# Minibinder changes against a Flavobacteriales alkaline phosphatase

Target, alkaline phosphatase from Flavobacteriales: MRNYRYLFSSFFIAMLLILACDPDDDSSDETNHTITVDDTKIDRKVLIIGIDGFRSDVMNLTSTPFINDLIQNKNTYSNINHIAEGITYSGPNWSSILTGVHMDKHNVLNNDFDNDNYSEYPSFFHYISSADSSKKTASIVNWIPINTYLMSDYADYAPLNYINDSEVLEHTKNLLLNDNPINTDVIFIHFDELDATGHAHGFSGDVQEYVDKANQLDSYTSELYEIIQNKRLNGEDWLLMVVSDHGGEGTSHGDANNPNINRTIFISEHPSVEFQAGCCYFSSQADIGPTVLNFLGITSTKFDESTDGYSIILN

Starting binder: SEEEIKELAEELIEAIEEFAELLKEDNDLLGMIEKKKAMRKISHLANQLAYAIRKYEKEEEENE

The predicted pose of the binder on its target:
């Protein structure tokens, strides 16, 4: 017996995406929208650490001692039940993280990025550059499609060569520590090897290879945090964010109804901002964009009208 | 300000009413997405209201 529910759901989603793209409305975007910057926040900076395929129940004091210490002992927003997109693939989720809109708007429904709608719903990096051309942005990724299809259009530095996670770490350290032709204010990085290990060996706290990889990425996060702390001592005002796209079960992550797959992490740390307290389904992949723009003191009427997210920062 | 608290409280009431209306609908994929968005709006407004109350109380203490 054929399931007609799938056919109607696919048609309805496609029709919603068509209706969300109105070419006549696009004529007002560049002339009628405003971007303003809060002068008290002009020097703020952001590091966003993406860890692909992070099943949140891998976390404990042995596997992820740094992240656990961060949550326990620092001024932190933390959601270990952070909900993935309704399609639990990397493409849909990194697109929502980096644009601040859900799949019905950006139209990335798979890892091929077919028919993306980034021209209507660009990365929120677009609004950073539009607000202040002296602010520089970078996207340093293991999984090249993130840069190929999205961030090469919106980040000032978005390399397209293949690099592994240790090279992502070293490149990021170079941006943070060295005099660089791009004095980088907002950095997105993407580690993929936890997801790759999950596919190869299993996504579980019971799989030693997965635990060991989570521990290695926890150590990488600690190294970057220490650099951020030193920069804070030197007067730079950095927000740290750690986010994942999805969890996993067995060797895959395709069942969006499985809580081990659809729940992951969103963690943010700053010494003095006031973060939301959480309960229930209060964070989404669309929240990273509004949170970053809020922290940077950037208000864009176009972004505010289009975003599906909410800042997790209260002040 | 008391005005900010009132505005957030009114927005929260409206968001709860919208969620209640969505609960009357069928649980297809679109309906589930809209219910999740409404729940998130409620959570966001509740957090903003709590923050506005704390800020107002701090301002009253500073003015004493």
């Amino acid at each position: 017996m054929r399931n007609y529910r799938y056919l109607f759901s696919s048609f309805f989603i496609a029709m919603l995406l068509i209706l969300a793209c109105d070419p006549d409305d696009d004529s007002s975007d560049e002339t009628n929208h405003t971007i303003t910057v809060d002068d008290t926040k002009i020097d703020r900076k952001v590091l966003i650490i993406g860890i692909d395929g992070f099943r949140s129940d891998v976390m404990n004091l042995t596997s992820t001692p740094f992240i656990n210490d961060l949550i326990q002992n620092k001024n932190t927003y933390s959601n270990i039940n952070h909900i993935a997109e309704g399609i639990t693939y990397s493409g849909p989720n990194w697109s929502s993280i980096l644009t601040g809109v859900h799949m019905d708007k950006h139209n990335v429904l798979n890892n091929d990025f077919d028919n993306d709608n980034y021209s209507e719903y660009p990365s929120f990096f677009h609004y950073i550059s539009s607000a202040d051309s002296s602010k520089k942005t970078a996207s340093i990724v293991n999984w090249i499609p993130i840069n190929t299809y999205l961030m090469s259009d919106y980040a000032d530095y978005a390399p397209l060569n293949y690099i592994n996670d240790s090279e992502v770490l070293e490149h990021t350290k170079n941006l943070l520590l060295n005099d660089n032709p791009i004095n980088t204010d907002v950095i997105f990085i993407h580690f993929d090897e936890l997801d790759a290990t999950g596919h190869a060996h299993g996504f579980s706290g019971d799989v030693q290879e997965y635990v060991d990889k989570a521990n290695q990425l926890d150590s990488y996060t600690s190294e970057l945090y220490e650099i951020i702390q030193n920069k804070r001592l030197n007067g730079e005002d950095w927000l740290l964010m750690v986010v994942s796209d999805h969890g996993g079960e067995g060797t895959s992550h395709g069942d969006a109804n499985n809580p081990n797959i659809n729940r992951t992490i969103f963690i943010s740390e700053h010494p003095s901002v006031e973060f939301q307290a959480g309960c229930c389904y209060f964070s989404s992949q669309a929240d990273i964009g509004p949170t970053v723009l809020n922290f940077l003191g950037i208000t864009s009427t176009k972004f505010d009208e289009s975003t599906d997210g909410y800042s997790i920062i209260l002040n | 300000s008391e005005e900010e608290i009132k505005e957030l409280a009114e927005e929260l009431i409206e968001a709860i009413e919208e969620f209640a209306e969505l609960l009357k609908e069928d649980n297809d994929l679109l309906g589930m997405i809209e219910k999740k968005k409404a729940m998130r709006k409620i959570s966001h407004l509740a957090n903003q209201l709590a923050y506005a109350i704390r800020k107002y109380e701090k301002e009253e203490e500073e003015n004493e």

None of these binders has been made or tested; all structures and binding effects are computed predictions.

Mutant 1. The Leu29→Tyr, Asn47→Thr mutant shows essentially unchanged predicted binding. Binder Thr47 rests against target Gln276 as the similarly sized asparagine does, and Tyr29 only grazes target Met103. The binder shifts, bringing its Ile33 against target Asp104 but losing the hydrogen bond from its Arg40 to target Ser284. The starting binder remains the working design.

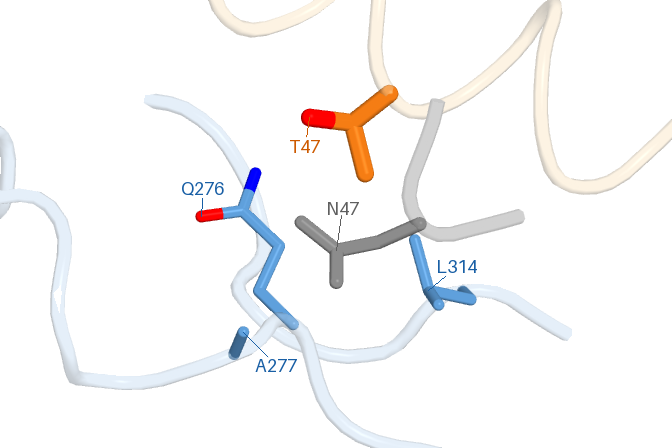
Asn47→Thr near target Gln276, Ala277 and Leu314, with the old side chain gray, the new one orange and target residues blue. The close-ups each come from a single predicted structure, whose polar contacts are dashed; some don't hold up in repeat predictions, and the text doesn't count them.

Mutant 2. The Met39→Ile, His44→Ile mutant is predicted to bind the target worse and is dropped. In the working design, Met39 has no steady contact, while His44 lies against target Tyr310. Losing the histidine ring may be the cost, but the mutant cannot be placed reliably on the target.

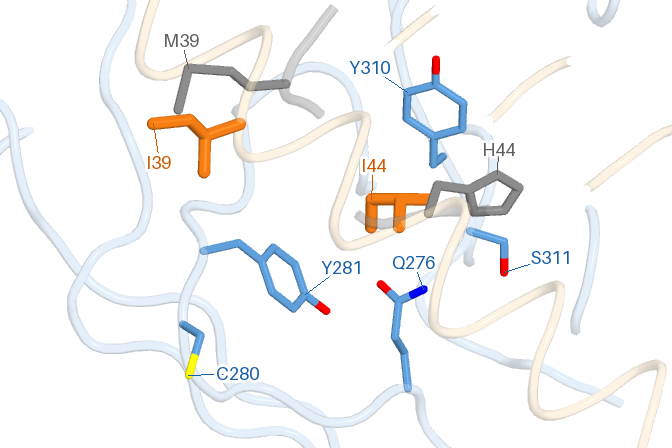
His44→Ile and Met39→Ile, with target Gln276, Tyr281 and Tyr310.

Mutant 3. The Leu29→Met, Arg40→Ser mutant is expected to bind far more strongly and becomes the working design. Binder Arg40 forms a salt bridge with target Asp287 and hydrogen bonds to Ser284 and the Phe282 backbone; serine keeps only the packing against target Tyr310. The binder shifts so that its Met29 reaches target Leu109 and its Ile33 settles on target His102, Met103 and Asp104. A small residue at 40 may let the helix seat better, though neither change is tested alone.

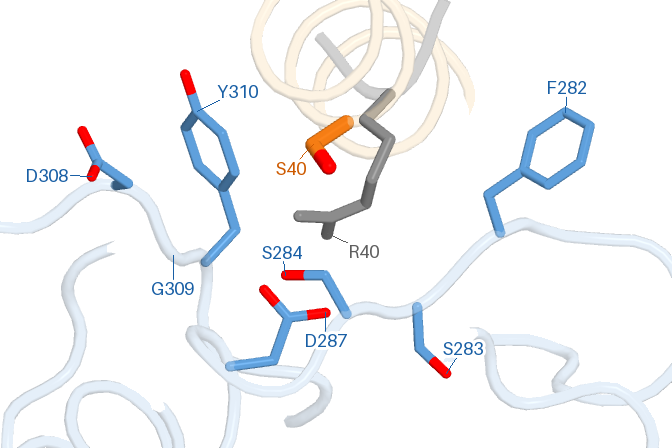
Arg40→Ser, with target Phe282, Ser284, Asp287 and Tyr310.

Mutant 4. With Met39→Arg and Asn47→Arg on the binder, predicted affinity is greatly decreased relative to the working design. There, Met39 leans on target Phe282, and Asn47 hydrogen-bonds to target Gln276 and touches Tyr281. The mutant has no dependable binding position; long, charged side chains may fit poorly at one or both sites.

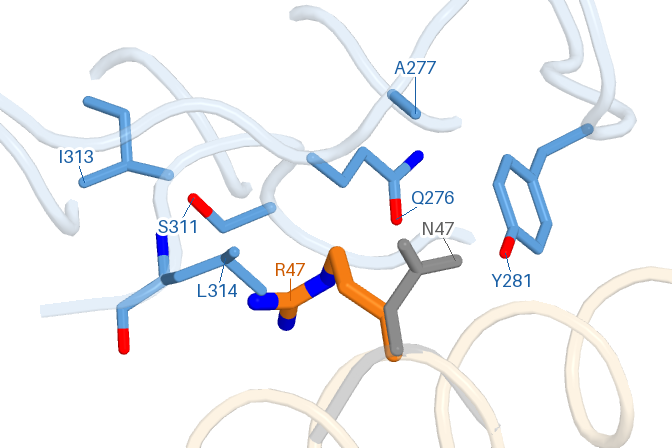
Asn47→Arg overlaid on the working design's pose, near target Gln276, Ala277 and Tyr281.

Mutant 5. For the Met39→Trp, Arg54→Leu mutant, computed affinity falls relative to the working design. Binder Trp39 still meets target Phe282, while Leu54 loses the arginine's light touch on target Leu314. These small differences do not clearly explain the decline.

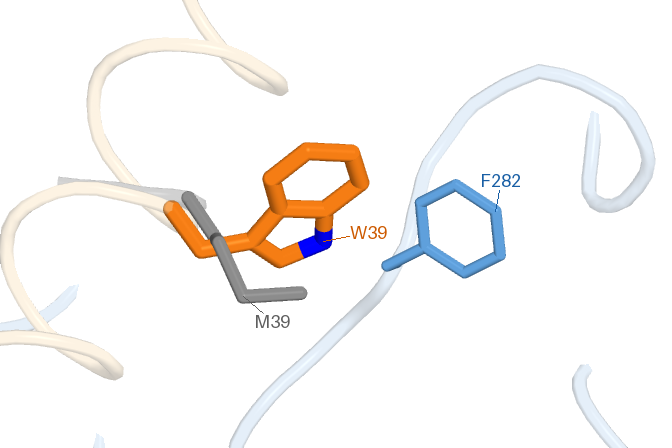
Met39→Trp beside target Phe282.

Mutant 6. Modeling suggests that, with Lys41→Val and His44→Ser, the binder loses much of its affinity. Both original side chains lie against target Tyr310, and no reliable arrangement emerges for the mutant. The shorter replacements plausibly fail to cover that aromatic ring.

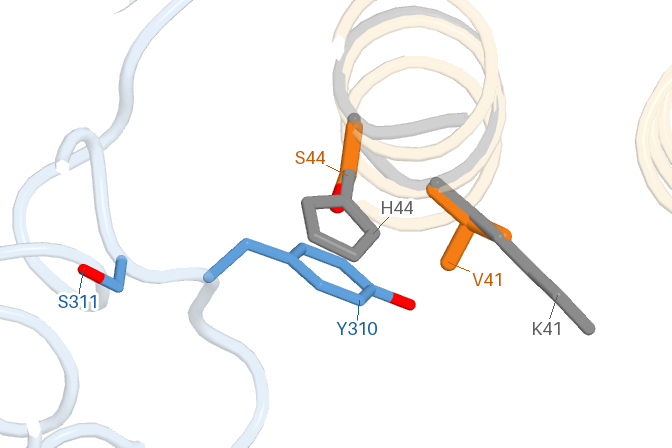
His44→Ser and Lys41→Val overlaid on the working design's pose, with target Tyr310 and Ser311.

Mutant 7. The Ile33→Leu, Asn47→Ser mutant shows far poorer predicted binding. Binder Ser47 keeps the hydrogen bond to target Gln276 but no longer packs against it, and Leu33 loses target Met103. Binder Met29 also leaves target Leu109, and binder Lys36 loses its hydrogen bond to the backbone of target Ala84. Leucine and isoleucine are the same size, so branching at 33 may matter.

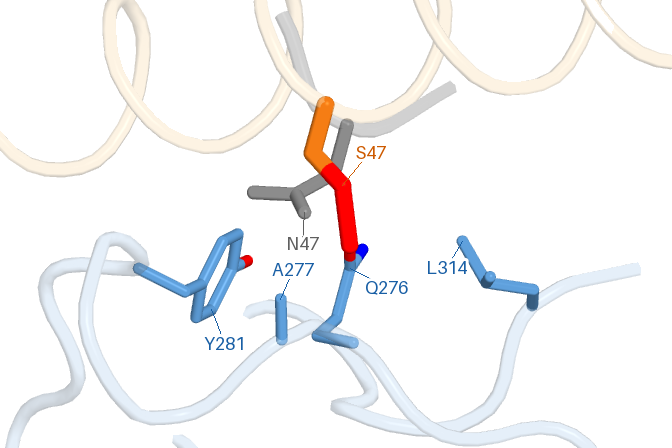
Asn47→Ser, with target Gln276, Ala277 and Tyr281.

Mutant 8. The Met39→Gly, Ser40→Ile mutant is predicted to bind the target much worse. Glycine gives up the methionine's contact with target Phe282 and generally destabilizes helices. Binder Ile40 reaches target Phe282, Ser283 and Ser284, but the binder moves, pulling its Met29 off target Leu109 and its Ile33 off target His102 and Met103. This fits the idea that bulk at 40 disturbs how the helix sits.

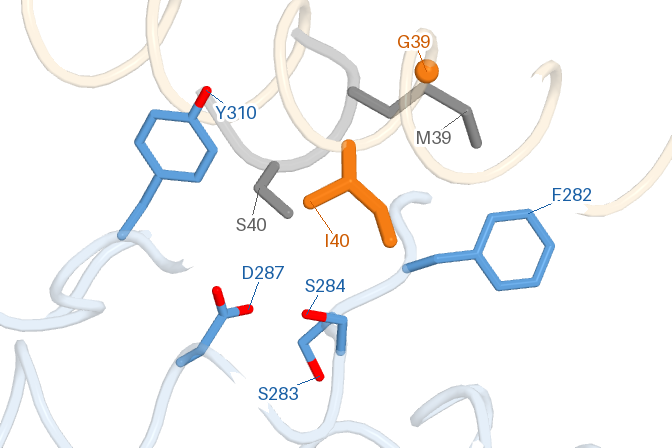
Ser40→Ile and Met39→Gly, with target Phe282, Ser283, Ser284 and Tyr310.

Mutant 9. The Ser43→Ile, His44→Arg mutant is expected to bind far less strongly. In the working design, Ser43 just brushes target Gln276, Tyr281 and Phe282, and His44 sits against target Tyr310. The mutant's placement is uncertain, as with the earlier His44 replacements, which casts suspicion on that change without clearing Ile43.

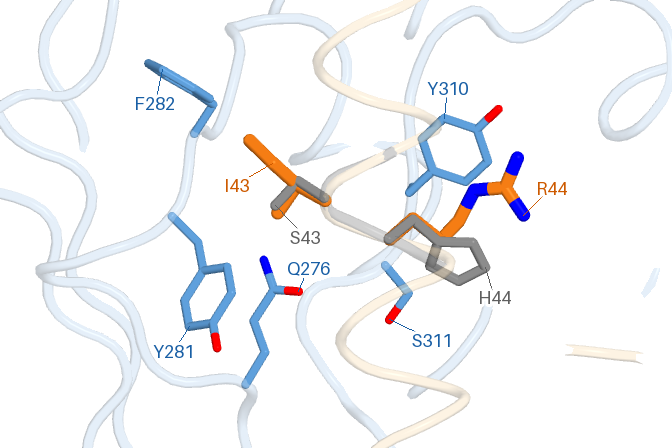
His44→Arg and Ser43→Ile overlaid on the working design's pose, with target Tyr281, Phe282 and Tyr310.

Mutant 10. With Met29→Tyr and Ile33→Gln on the binder, predicted affinity is sharply decreased, and no convincing complex forms. The original Met29 contacts target Leu109, and Ile33 spans target His102, Met103 and Asp104. Tyrosine at 29 is tolerated in mutant 1, so putting polar glutamine in place of isoleucine seems the likelier cause.

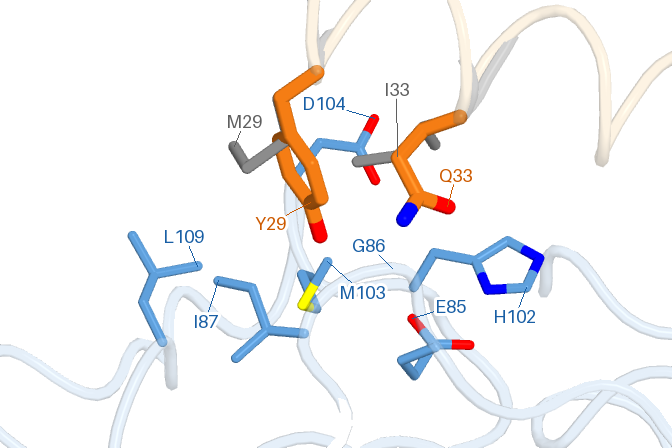
Met29→Tyr and Ile33→Gln overlaid on the working design's pose, with target His102, Met103, Asp104 and Leu109.

Mutant 11. For the Lys36→Val, Ser43→Val mutant, computed affinity rises relative to the working design, still mutant 3. Binder Lys36 touches target His102 and hydrogen-bonds to the Ala84 backbone, while Ser43 makes only glancing contacts. Both valines instead press against target Phe282. Nonpolar cover for that ring appears to outweigh the losses, which include binder Asn47's hydrogen bond to target Gln276 and its contact with Tyr281. This mutant becomes the working design.

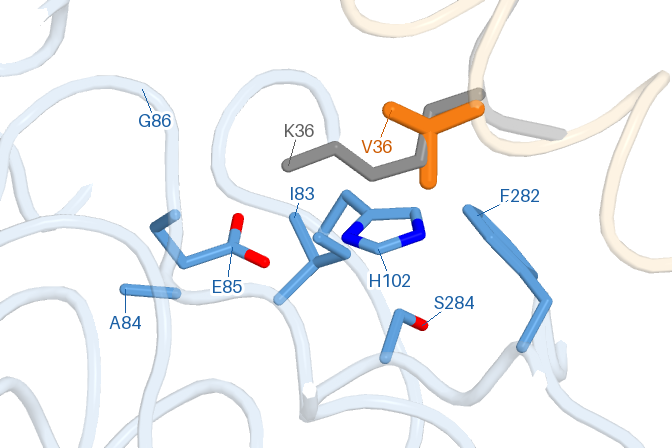
Lys36→Val, with target Ala84, His102 and Phe282.

Mutant 12. Modeling suggests that, with Leu30→Val and Ile33→Val, the binder loses affinity. Binder position 30 gives up a faint contact with target Asp104, and Val33 keeps target His102 but not Met103 or Asp104. Valine branches like isoleucine but is a carbon shorter, apparently too short to span this patch.

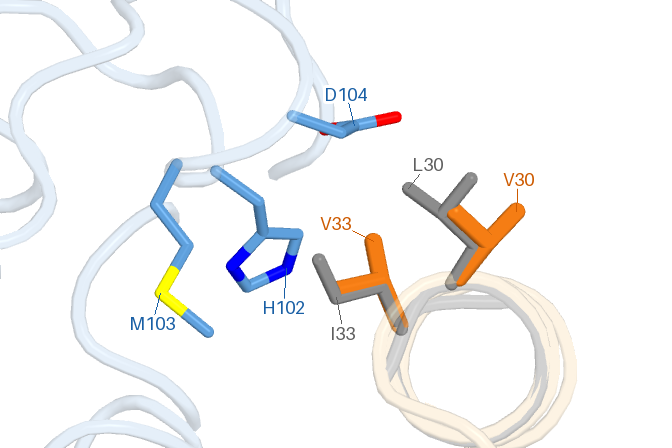
Ile33→Val and Leu30→Val, with target His102, Met103 and Asp104.

Mutant 13. The Lys37→Arg, Asn47→Leu mutant shows much poorer predicted binding. Binder Lys37 forms salt bridges with target Asp104 and Asp308, whereas arginine pairs with target Glu85. Leu47 still touches target Gln276, but its side chain cannot make the asparagine's hydrogen bond to the Ala277 backbone. The binder shifts, and its Ile33 leaves target His102 and Met103. Keeping the positive charge at 37 does not by itself preserve the arrangement.

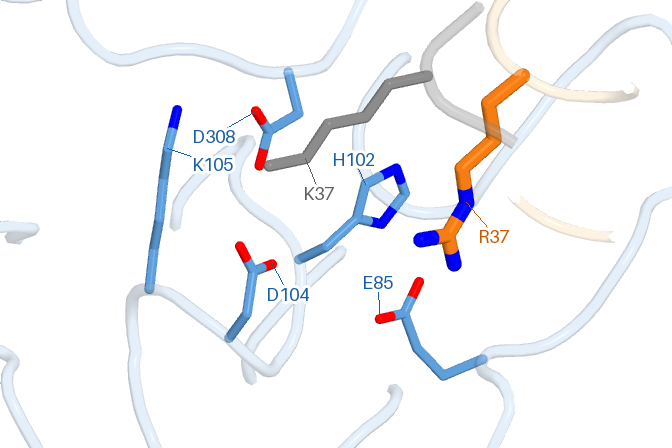
Lys37→Arg, with target Glu85, His102, Asp104 and Asp308.

Mutant 14. The Met39→Leu, Tyr51→Phe mutant is predicted to bind the target about equally. Binder Leu39 keeps target Phe282, and Phe51 keeps target Glu274 and Leu314 while losing Asn315. The tyrosine hydroxyl seems to add little. The working design stays as it is.

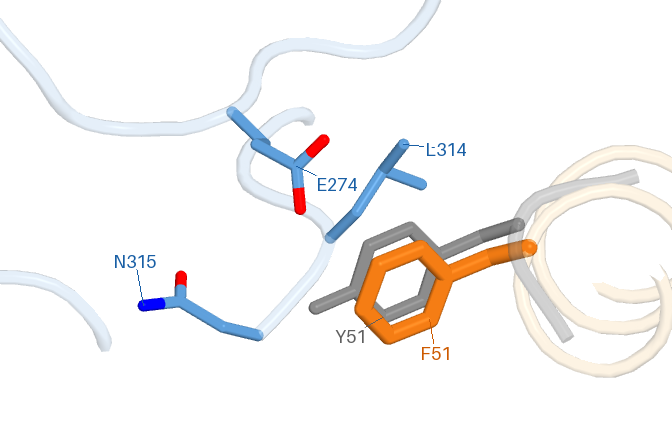
Tyr51→Phe, with target Glu274, Leu314 and Asn315.

Mutant 15. The Val36→Ile, Lys37→Glu mutant is expected to bind far less strongly and cannot be positioned with confidence. Isoleucine adds only a carbon where valine meets target Phe282. Glutamate, however, puts a negative charge where lysine pairs with target Asp104 and Asp308, making repulsion the more plausible explanation.

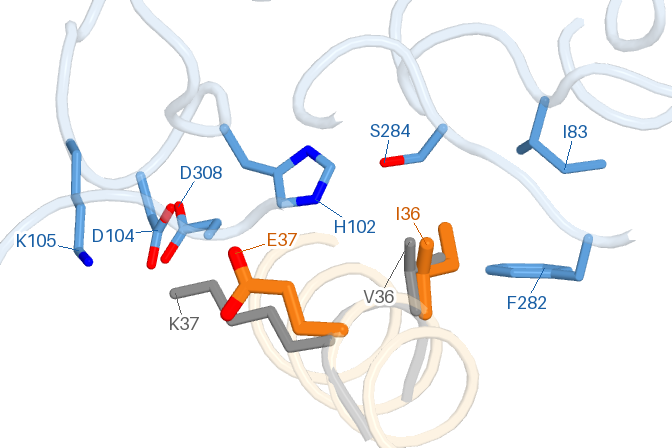
Lys37→Glu and Val36→Ile overlaid on the working design's pose, with target Asp104, Phe282 and Asp308.

Mutant 16. With Met29→Leu and Val36→Met on the binder, predicted affinity roughly matches the working design, which is retained. Binder Leu29 keeps the methionine's current partners, target Ile87 and Met103, and adds Gly86; Met36 still meets target Phe282. That leucine can return at 29 suggests Arg40→Ser supplies most of the gain in mutant 3, though the backgrounds differ.

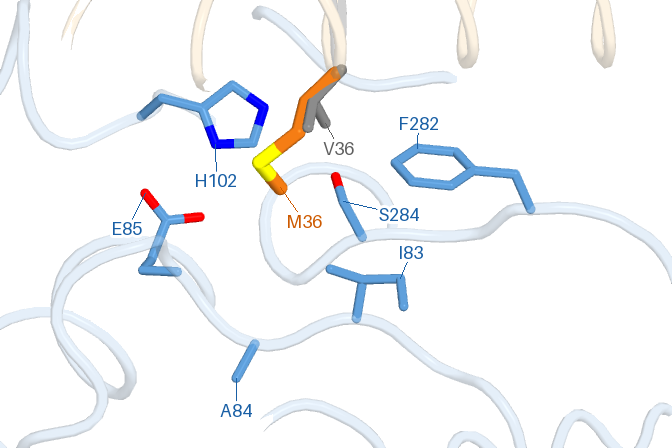
Val36→Met, with target Ile83, His102 and Phe282.

The best design overall is mutant 11, carrying Leu29→Met, Lys36→Val, Arg40→Ser and Ser43→Val. It is predicted to bind far better than the start, through a confidently modeled interface.

Final binder: SEEEIKELAEELIEAIEEFAELLKEDNDMLGMIEKVKAMSKIVHLANQLAYAIRKYEKEEEENE

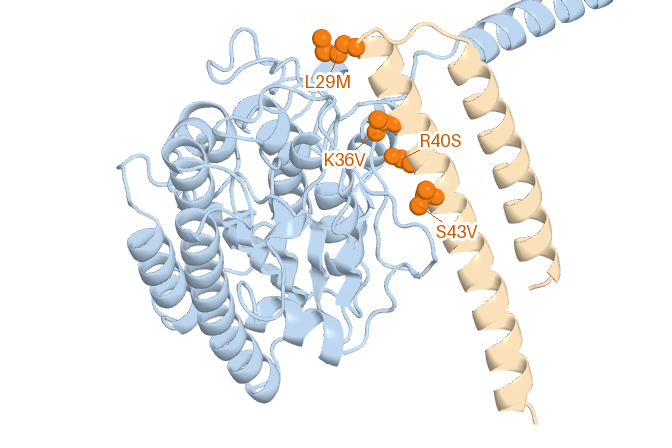
The final complex, with the target pale blue, the binder pale orange and side chains that differ from the start as orange spheres.

The predictions favor a binder whose second helix lays Ile33 across target His102, Met103 and Asp104, and pairs Lys37 with target Asp104 and Asp308. Target Phe282 suits moderately sized nonpolar side chains on the binder: valine or methionine at 36, methionine or leucine at 39, and valine at 43. Against target Tyr310, the favored binder residues are a small Ser40 together with Lys41 and His44. Further along, binder Asn47 offers a hydrogen bond to the target backbone, either tyrosine or phenylalanine at 51 covers target Glu274 and Leu314, and Arg54 pairs with that glutamate. Binder position 29 accepts methionine or leucine.

Because the changes come in pairs, blame for any single one is an inference. With that caution, the predictions argue against bulk at 40, replacing His44, reshaping or shortening Ile33, glutamate or arginine at 37, and glycine, arginine or tryptophan at 39. Asn47 is also safest left alone: threonine is tolerated in the starting binder, but arginine, serine and leucine each accompany a large predicted loss.